Designing a nanobody against an NfeD-like C-terminal domain

A protein surface that mixes charged and hydrophobic groups poses a chemical problem for any binder. Covering hydrophobic groups is generally favorable, but every polar group buried along with them loses water and needs a new partner. The target here, an NfeD-like C-terminal domain-containing protein from Gammaproteobacteria, presented such a surface to a 124-residue nanobody.

Target sequence: MEFVEIELTQGNINNNHLYLSSVLEFFPPDSIGGSNESSLAPRVLEVHSGIASPVRTDIAGDKKIFRRRAWIGEFFEVHNLAAGDRVVIEKTGTDRYHVYPKRT

Starting nanobody: QVQLVESGGGLVQAGGSLRLSCAASGRTSSINNIGWFRRAPGKEREFVATILWKSGSEFYTDSVKGRFTISRDHAKNTVSLQMNSLRPEDTAVYYCAARIGKTTYVIAEKYDYWGQGTRVTVSA

Predicted starting complex, target first:
């Protein structure tokens, strides 16, 4: 089992973004796609939020977020997350990741 | 570059408690997490618990959840493992270990620095 933890900032909450920059090395380098000239990266990840069906996505290289991110706002709302709260990203299989709140 | 020293092991009856300590020294600012592992006779090291150095977030193996508590003392640069409701199957040599980097692992091969171990014996 391997995982990383992200502390949410007000910027995360305000923009409905989960910034991955502090933990980018946790993900396969070939899952990081381009920004303005990009197709998807050659490797996509299966992301399980626990609140909806899994999302298949790469990582956008400019903002360092999951490219498919529509679920983030609902995830923050369902879990009542705010700045200072923490989120865990756990690798649960080949190219499979589970995202969940760390309650403290 | 990082030195770890465990203490607090001993002999205790089932149902009892022990508190282990792990003193970290050296370049401790690079530590991602401190973990506790244990090795029972004839077995491989297994993960027990870890605490993330900066956030203080705690993670436990299922068999110790609710019985063991990991904590960090910011002033003393130490990590402690409070072990309550001890059982004979908790008998092992307990090791603290430090991981450098940003990814947290629960497998021993990913840890960079190790203490010498402290023996815990839980009698029936």
């Amino acid at each position: 089992m391997e995982f990383v933890e992200i502390e949410l900032t007000q910027g995360n909450i305000n923009n409905n973004h989960l910034y991955l920059s502090s933990v980018l090395e946790f993900f396969p380098p070939d899952s990081i796609g381009g920004s303005n000239e990009s197709s998807l990266a050659p490797r996509v990840l299966e992301v399980h939020s626990g609140i909806a069906s899994p999302v298949r996505t790469d990582i956008a290289g400019d903002k360092k977020i999951f490219r498919r991110r529509a679920w983030i706002g609902e995830f923050f709302e369902v879990h009542n997350l705010a700045a200072g709260d923490r989120v865990v990203i756990e690798k649960t299989g080949t190219d499979r990741y589970h995202v969940y709140p760390k309650r403290t | 570059q990082v030195q770890l020293v465990e203490s607090g092991g001993g002999l205790v009856q089932a149902g009892g408690s022990l508190r282990l300590s792990c003193a970290a020294s050296g370049r401790t600012s690079s530590i991602n997490n401190i973990g506790w592992f244990r090795r029972a006779p004839g077995k491989e090291r297994e993960f027990v618990a870890t605490i993330l150095w900066k956030s203080g977030s705690e993670f436990y193996t299922d068999s110790v959840k609710g019985r063991f508590t990991i904590s960090r003392d910011h002033a003393k640069n130490t990590v402690s493992l409070q072990m309550n409701s001890l059982r004979p199957e908790d008998t092992a040599v307990y090791y603290c270990a430090a991981r450098i980097g940003k990814t947290t692992y629960v497998i021993a091969e990913k840890y960079d620095y190790w203490g010498q171990g402290t023996r815990v014996t839980v009698s029936a």

The structures and outcomes below are all computed predictions, untested by experiment. Residues are numbered sequentially along each chain, not by an antibody scheme. Every swap was made in the binder, on the best design so far, called the parent sequence.

The first design, S55T+T104I, was predicted to be an affinity-reducing change. It added a methyl group in CDR2, the second antigen-binding loop, and replaced a hydroxyl-bearing side chain in CDR3 with a larger hydrocarbon. Neither this design nor the start could be placed reliably on the target, so contacts could not explain the result.

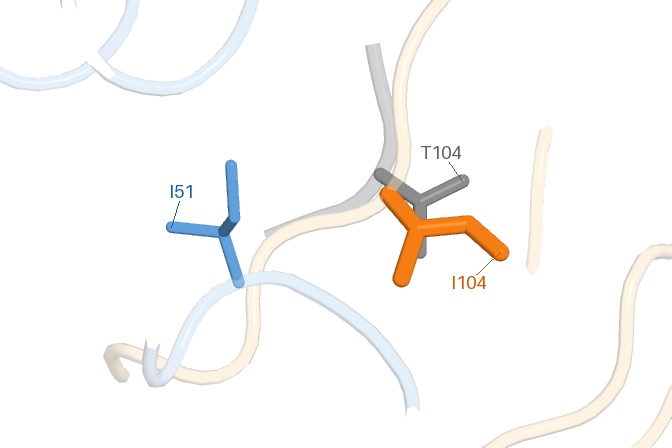
T104I near target I51, with the old binder laid onto the new pose, the old side chain gray, the new one orange and the target blue. Only one of the repeated predictions is pictured each time, with dashes for its possible hydrogen bonds; a bond that most other predictions lack is treated as absent in the text.

After L52K+Y105R, the modelled interface was plausibly less stable. Both swaps introduced positive charge, one in CDR2 and one in CDR3, at the expense of a leucine and an aromatic ring. There was again no dependable pose to interpret, and the start remained the parent sequence.

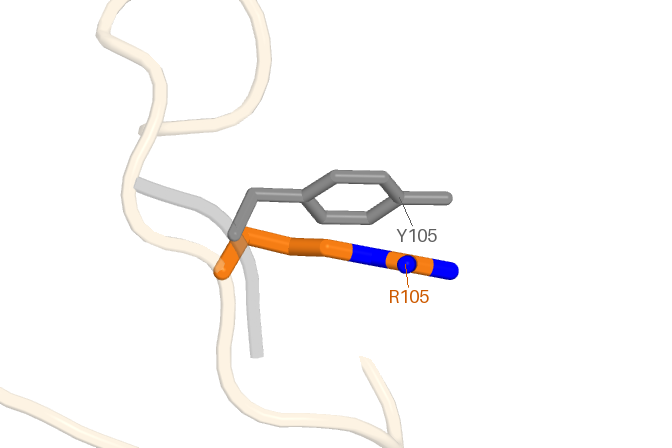
Y105R, with the old binder laid onto the new pose and no target residue close enough to draw.

For predicted binding, S57K+T103S was harmful. It put a long cationic side chain into CDR2 and removed a methyl group from CDR3. The binder's placement stayed uncertain, and neither swap could be blamed individually.

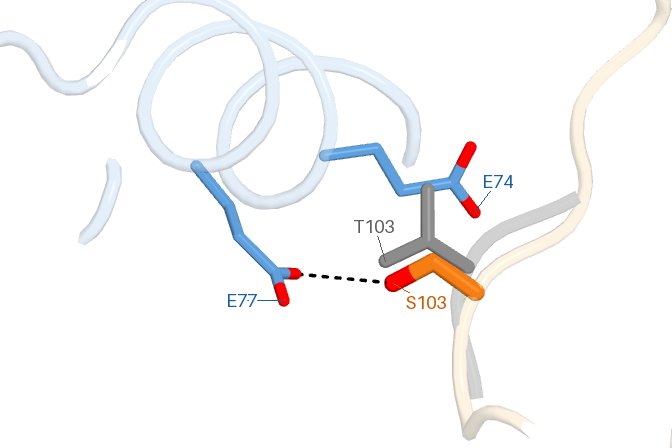
T103S near target E74 and E77, with the old binder laid onto the new pose.

With the parent sequence as the baseline, T103V raised predicted affinity. Threonine and valine have nearly the same shape, but valine carries a methyl in place of the hydroxyl. The binder now adopted a well-defined pose, with this CDR3 valine resting against target V4 and F26. Those hydrophobic neighbors probably suited a side chain with no hydroxyl to dehydrate. T103V was carried forward.

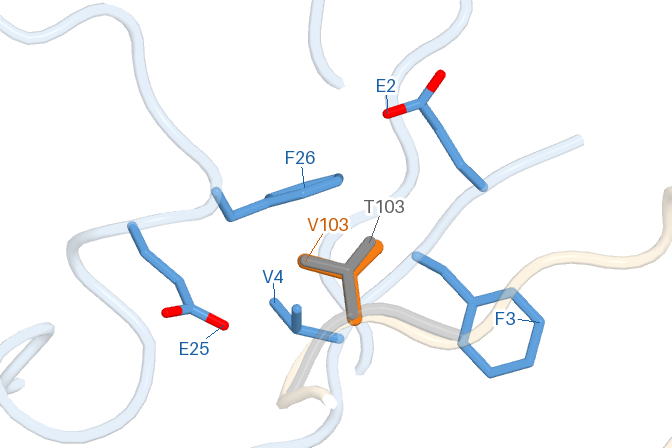
T103V among target E2, F3, V4, E25 and F26.

When Y105L was introduced into the new parent sequence, predicted binding was weakened. The CDR3 tyrosine had lain against target E2, whereas the leucine design had no reliable pose. A shorter, wholly nonpolar side chain may have been a poorer neighbor for that glutamate.

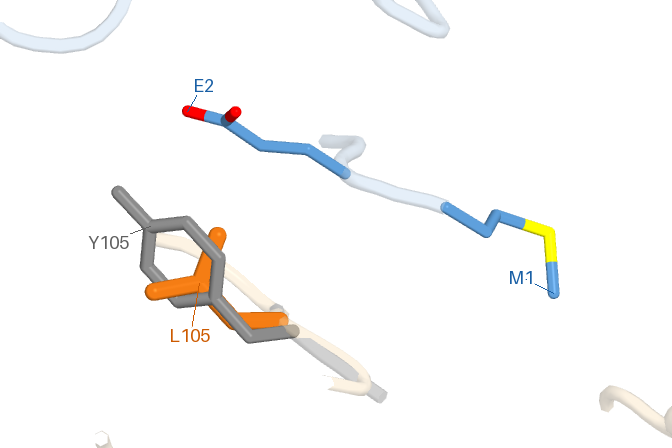
Y105L beside target M1 and E2.

The computed affinity conferred by L52R trailed far behind that of the parent sequence. Binder L52 had packed against target E5, and with arginine the pose became uncertain. A nearby glutamate does not guarantee a salt bridge: the longer arginine may have been unable to position its charge where leucine had fitted.

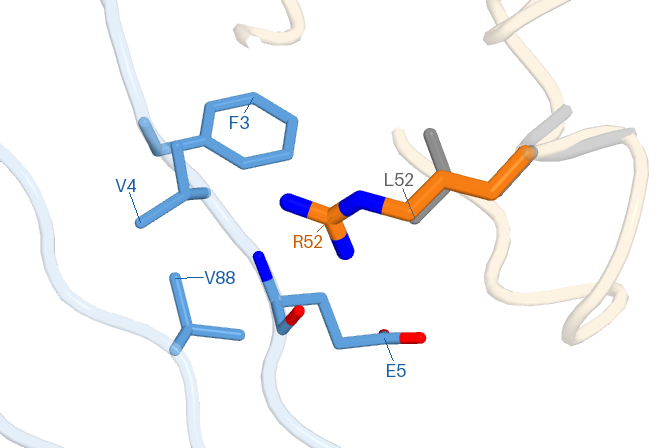
L52R laid onto the earlier pose, near target F3, V4, E5 and V88.

The T104F variant was predicted to reduce affinity sharply. Binder T104 had packed against target F3 and made a backbone-to-backbone hydrogen bond with it, but the phenylalanine design could not be placed reliably. Backbone pairing holds two chains close together, so a large ring may have been hard to accommodate, even beside another aromatic residue.

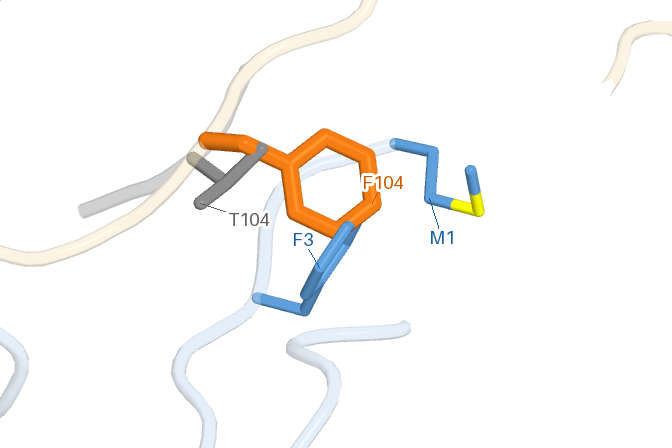
T104F laid onto the earlier pose, near target M1 and F3.

After S55R, the modelled interface was plausibly much less stable. Binder S55 had hydrogen-bonded to target E5 and touched target R86, while arginine gave no settled pose. The swap removed a short hydrogen-bonding group and may also have brought two positive charges together.

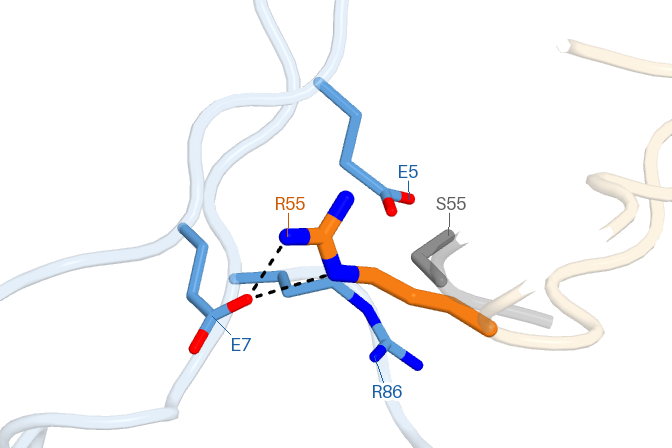
S55R near target E5, E7 and R86.

For predicted binding, S55W+S57Y was very harmful. Both CDR2 serines had hydrogen-bonded to target E5, with S55 also against target R86 and S57 against target K102. No trustworthy pose remained. Bulky rings probably could not reproduce that compact polar arrangement, although their separate costs were unknown.

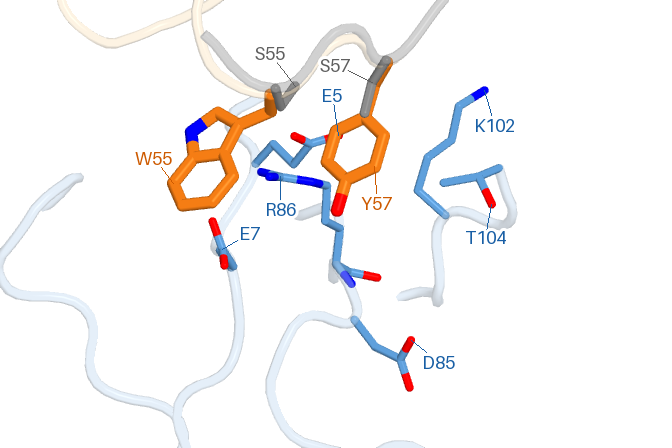
S55W+S57Y laid onto the earlier pose, near target E5, E7, R86 and K102.

Relative to the parent sequence, L52H greatly lowered predicted affinity. The leucine's contact with target E5 again gave way to an uncertain pose. Together with the arginine result, this suggested that the position depended on leucine's nonpolar shape, perhaps fitting against the carbon portion of the glutamate.

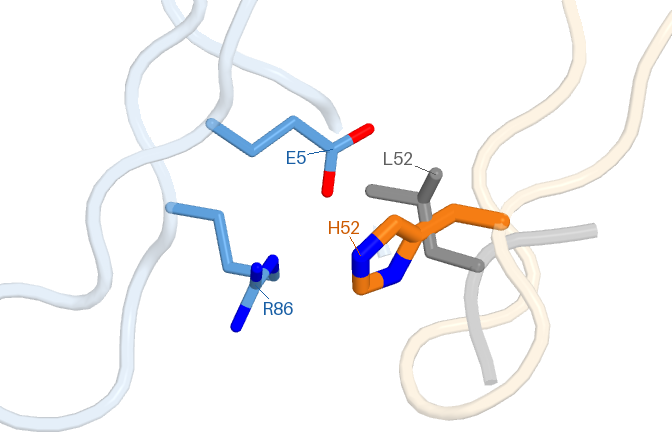
L52H near target E5 and R86.

When S55H+S57K was introduced, predicted binding was greatly weakened. Both hydroxyls that had bonded to target E5 were removed, and the binder's position became unclear. Lysine could in principle pair with that glutamate, but target R86 and K102 lay nearby, so the patch was not simply acidic.

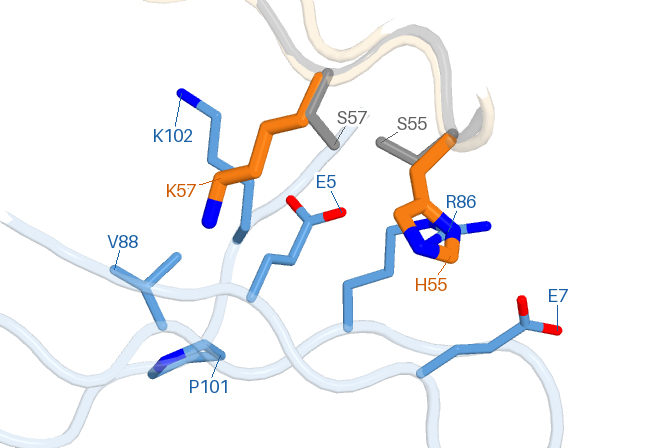
S55H+S57K laid onto the earlier pose, near target E5, E7, R86 and K102.

The predicted affinity conferred by Y105R roughly equalled that of the parent sequence. Arginine kept the tyrosine's packing against target E2 and added a salt bridge to it. The cost of dehydrating two charges may have cancelled their attraction, a common reason why an extra contact brings no gain. The parent sequence kept its tyrosine.

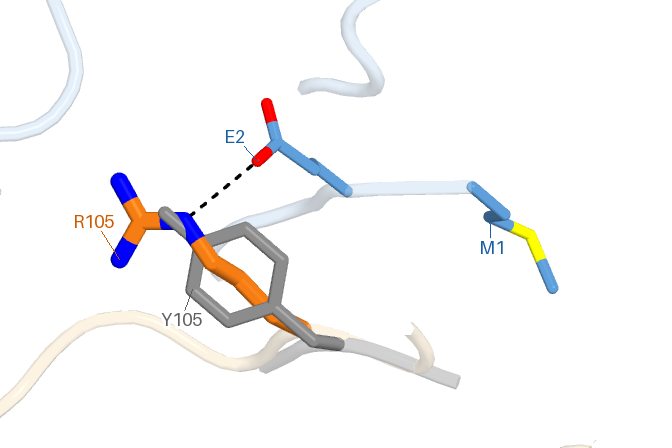
Y105R beside target M1 and E2.

The V103F variant was a strongly affinity-reducing change in the predictions. Valine had fitted against target V4 and F26, whereas phenylalanine left the pose unresolved. Since valine had improved on the similarly sized threonine, the patch seemed to favor hydrophobicity only within a size limit.

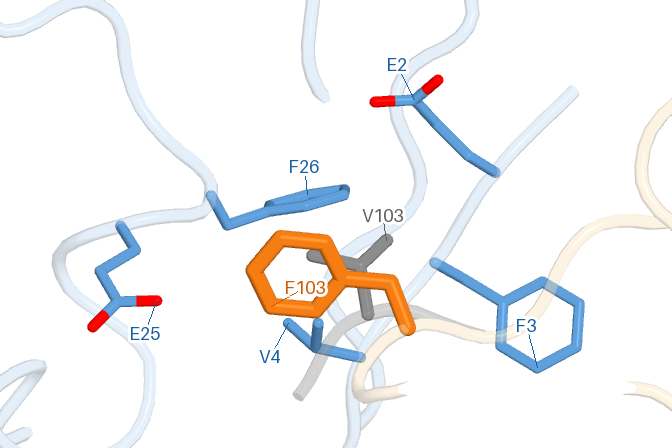
V103F among target E2, F3, V4, E25 and F26.

After F59D, the computed interface was plausibly far less stable. This CDR2 phenylalanine had contacted target F3, V88 and K102, and the aspartate design had no dependable placement. Any attraction to the target's lysine apparently failed to repay the loss of a broad nonpolar surface.

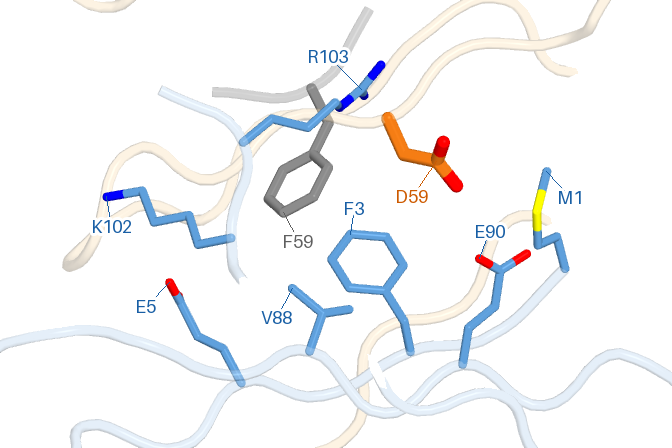
F59D with nearby target residues including F3, V88, E90 and K102.

For predicted binding, V103I+T104S was very harmful. Binder position 103, against target V4 and F26, gained one carbon, while position 104, paired with target F3, lost one. Even these conservative swaps left the pose uncertain. Crowding at the first position, lost packing at the second, or both could have been responsible.

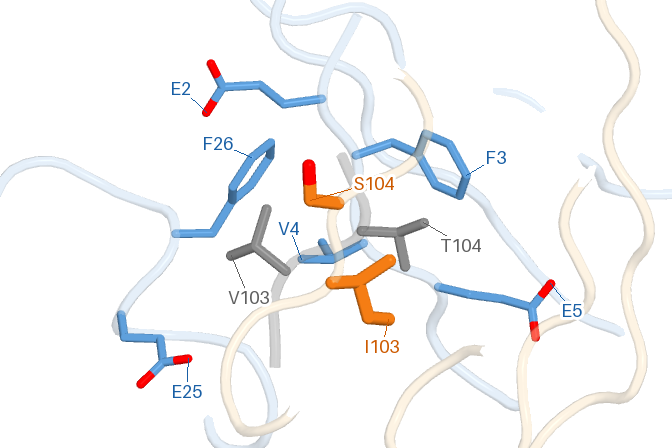
V103I+T104S laid onto the earlier pose, near target F3, V4, E25 and F26.

With the parent sequence as the baseline, K102V in the binder's CDR3 greatly raised predicted affinity. The lysine had packed against target E25 without forming a salt bridge, and valine kept that contact, while binder F59 lost its contact with target V88. These changes did not explain so large a gain. Valine may have stiffened the loop or avoided the cost of partly burying a charge. K102V joined T103V in the parent sequence.

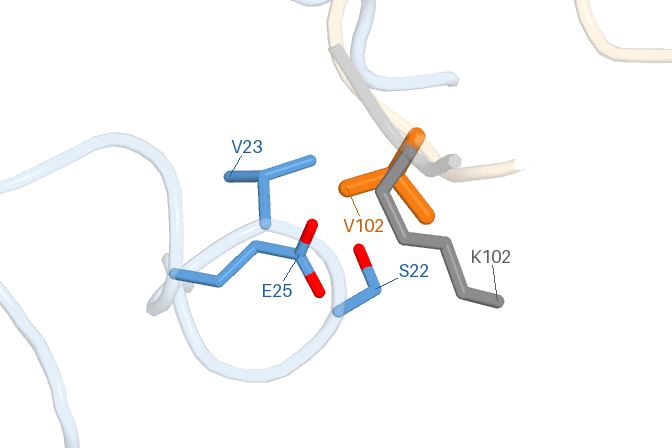
Binder K102V near target S22, V23 and E25.

When S57D was introduced into this parent sequence, predicted binding was severely weakened. The serine had hydrogen-bonded to target E5 and touched target K102, and aspartate gave no reliable pose. A charged carboxylate cannot donate that hydrogen bond and probably repelled the glutamate, despite the neighboring lysine.

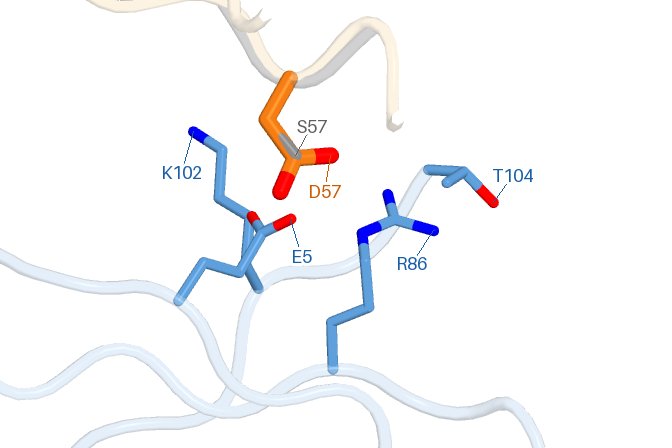
S57D laid onto the earlier pose, near target E5, R86, K102 and T104.

The predicted affinity conferred by T104V+I107E exceeded that of the parent sequence. Binder V104 preserved both the backbone hydrogen bond and the packing with target F3. Farther along CDR3, I107 had made no steady target contact, whereas glutamate hydrogen-bonded to the backbone of target M1. Binder L52 meanwhile lost a contact with target F3. Either the more hydrophobic side chain at 104 or the new bond could have supplied the gain, and both swaps were carried forward.

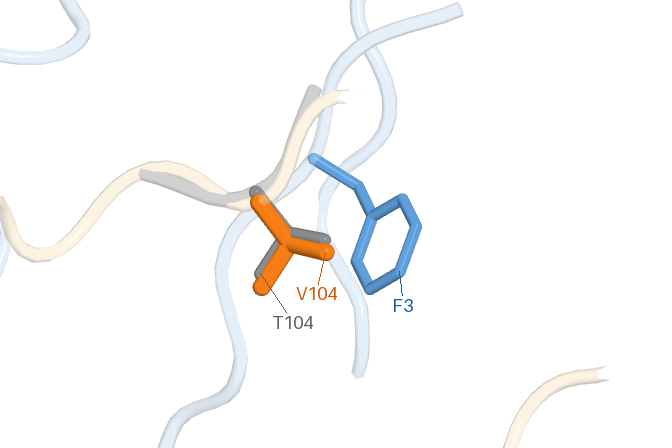
T104V beside target F3.

The S55Y+Y105H variant was predicted to be strongly affinity-reducing. Binder Y55 still touched target R86 and also reached target E7, but lacked the serine's hydrogen bond to target E5. Binder H105 packed against target E2 as tyrosine had. The missing hydrogen bond was a plausible cause, consistent with S55R, though a cost from histidine could not be excluded. Neither swap was kept.

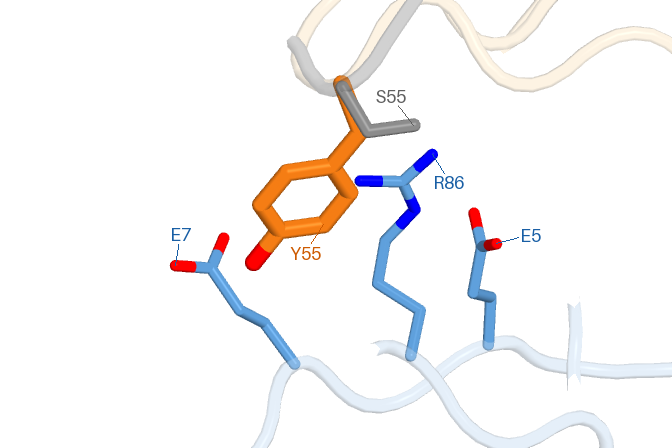
S55Y near target E5, E7 and R86.

The best design overall carried K102V+T103V+T104V+I107E, all in CDR3, and was predicted to bind far better than the start.

Final sequence: QVQLVESGGGLVQAGGSLRLSCAASGRTSSINNIGWFRRAPGKEREFVATILWKSGSEFYTDSVKGRFTISRDHAKNTVSLQMNSLRPEDTAVYYCAARIGVVVYVEAEKYDYWGQGTRVTVSA

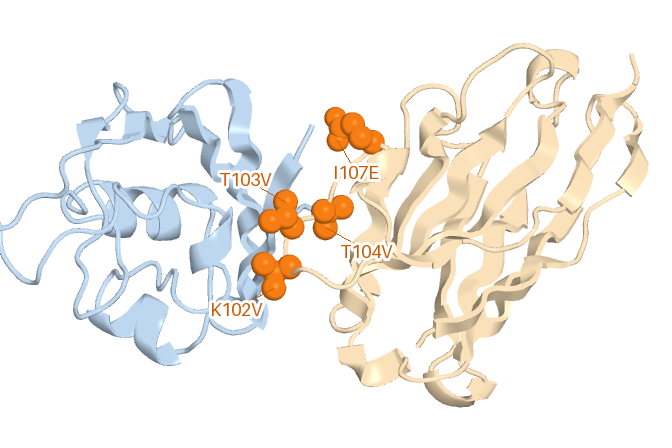
The whole final complex, with the target pale blue, the binder pale orange and the side chains that differ from the start as orange spheres.

The predictions favored a CDR3 that lay along the target's N-terminal segment and presented compact hydrophobic side chains. Binder V102 packed against target V23 and E25, and binder V103 against target V4 and F26. Binder V104 and V106 paired through their backbones with target F3 and M1, respectively, an arrangement that suits valine's preference for extended chains. Binder E107 added a hydrogen bond to the backbone of target M1, although its contribution was never isolated. Binder position 105, beside target E2, accepted tyrosine or arginine better than leucine.

In CDR2, the predictions favored keeping the small hydroxyl side chains S55 and S57 as hydrogen-bond partners for target E5, with L52 packed against that same glutamate. Binder F59 supplied an aromatic surface for target F3 and K102, and binder E58 made a backbone hydrogen bond with that lysine. The swaps to avoid were large rings at binder positions 103 and 104, bulky or charged replacements for the two serines, and polar or charged replacements for L52 or F59. Although the site was rich in glutamates, no design that added positive charge improved predicted binding, and the modelled interface seemed to depend more on close fit and well-placed hydrogen bonds.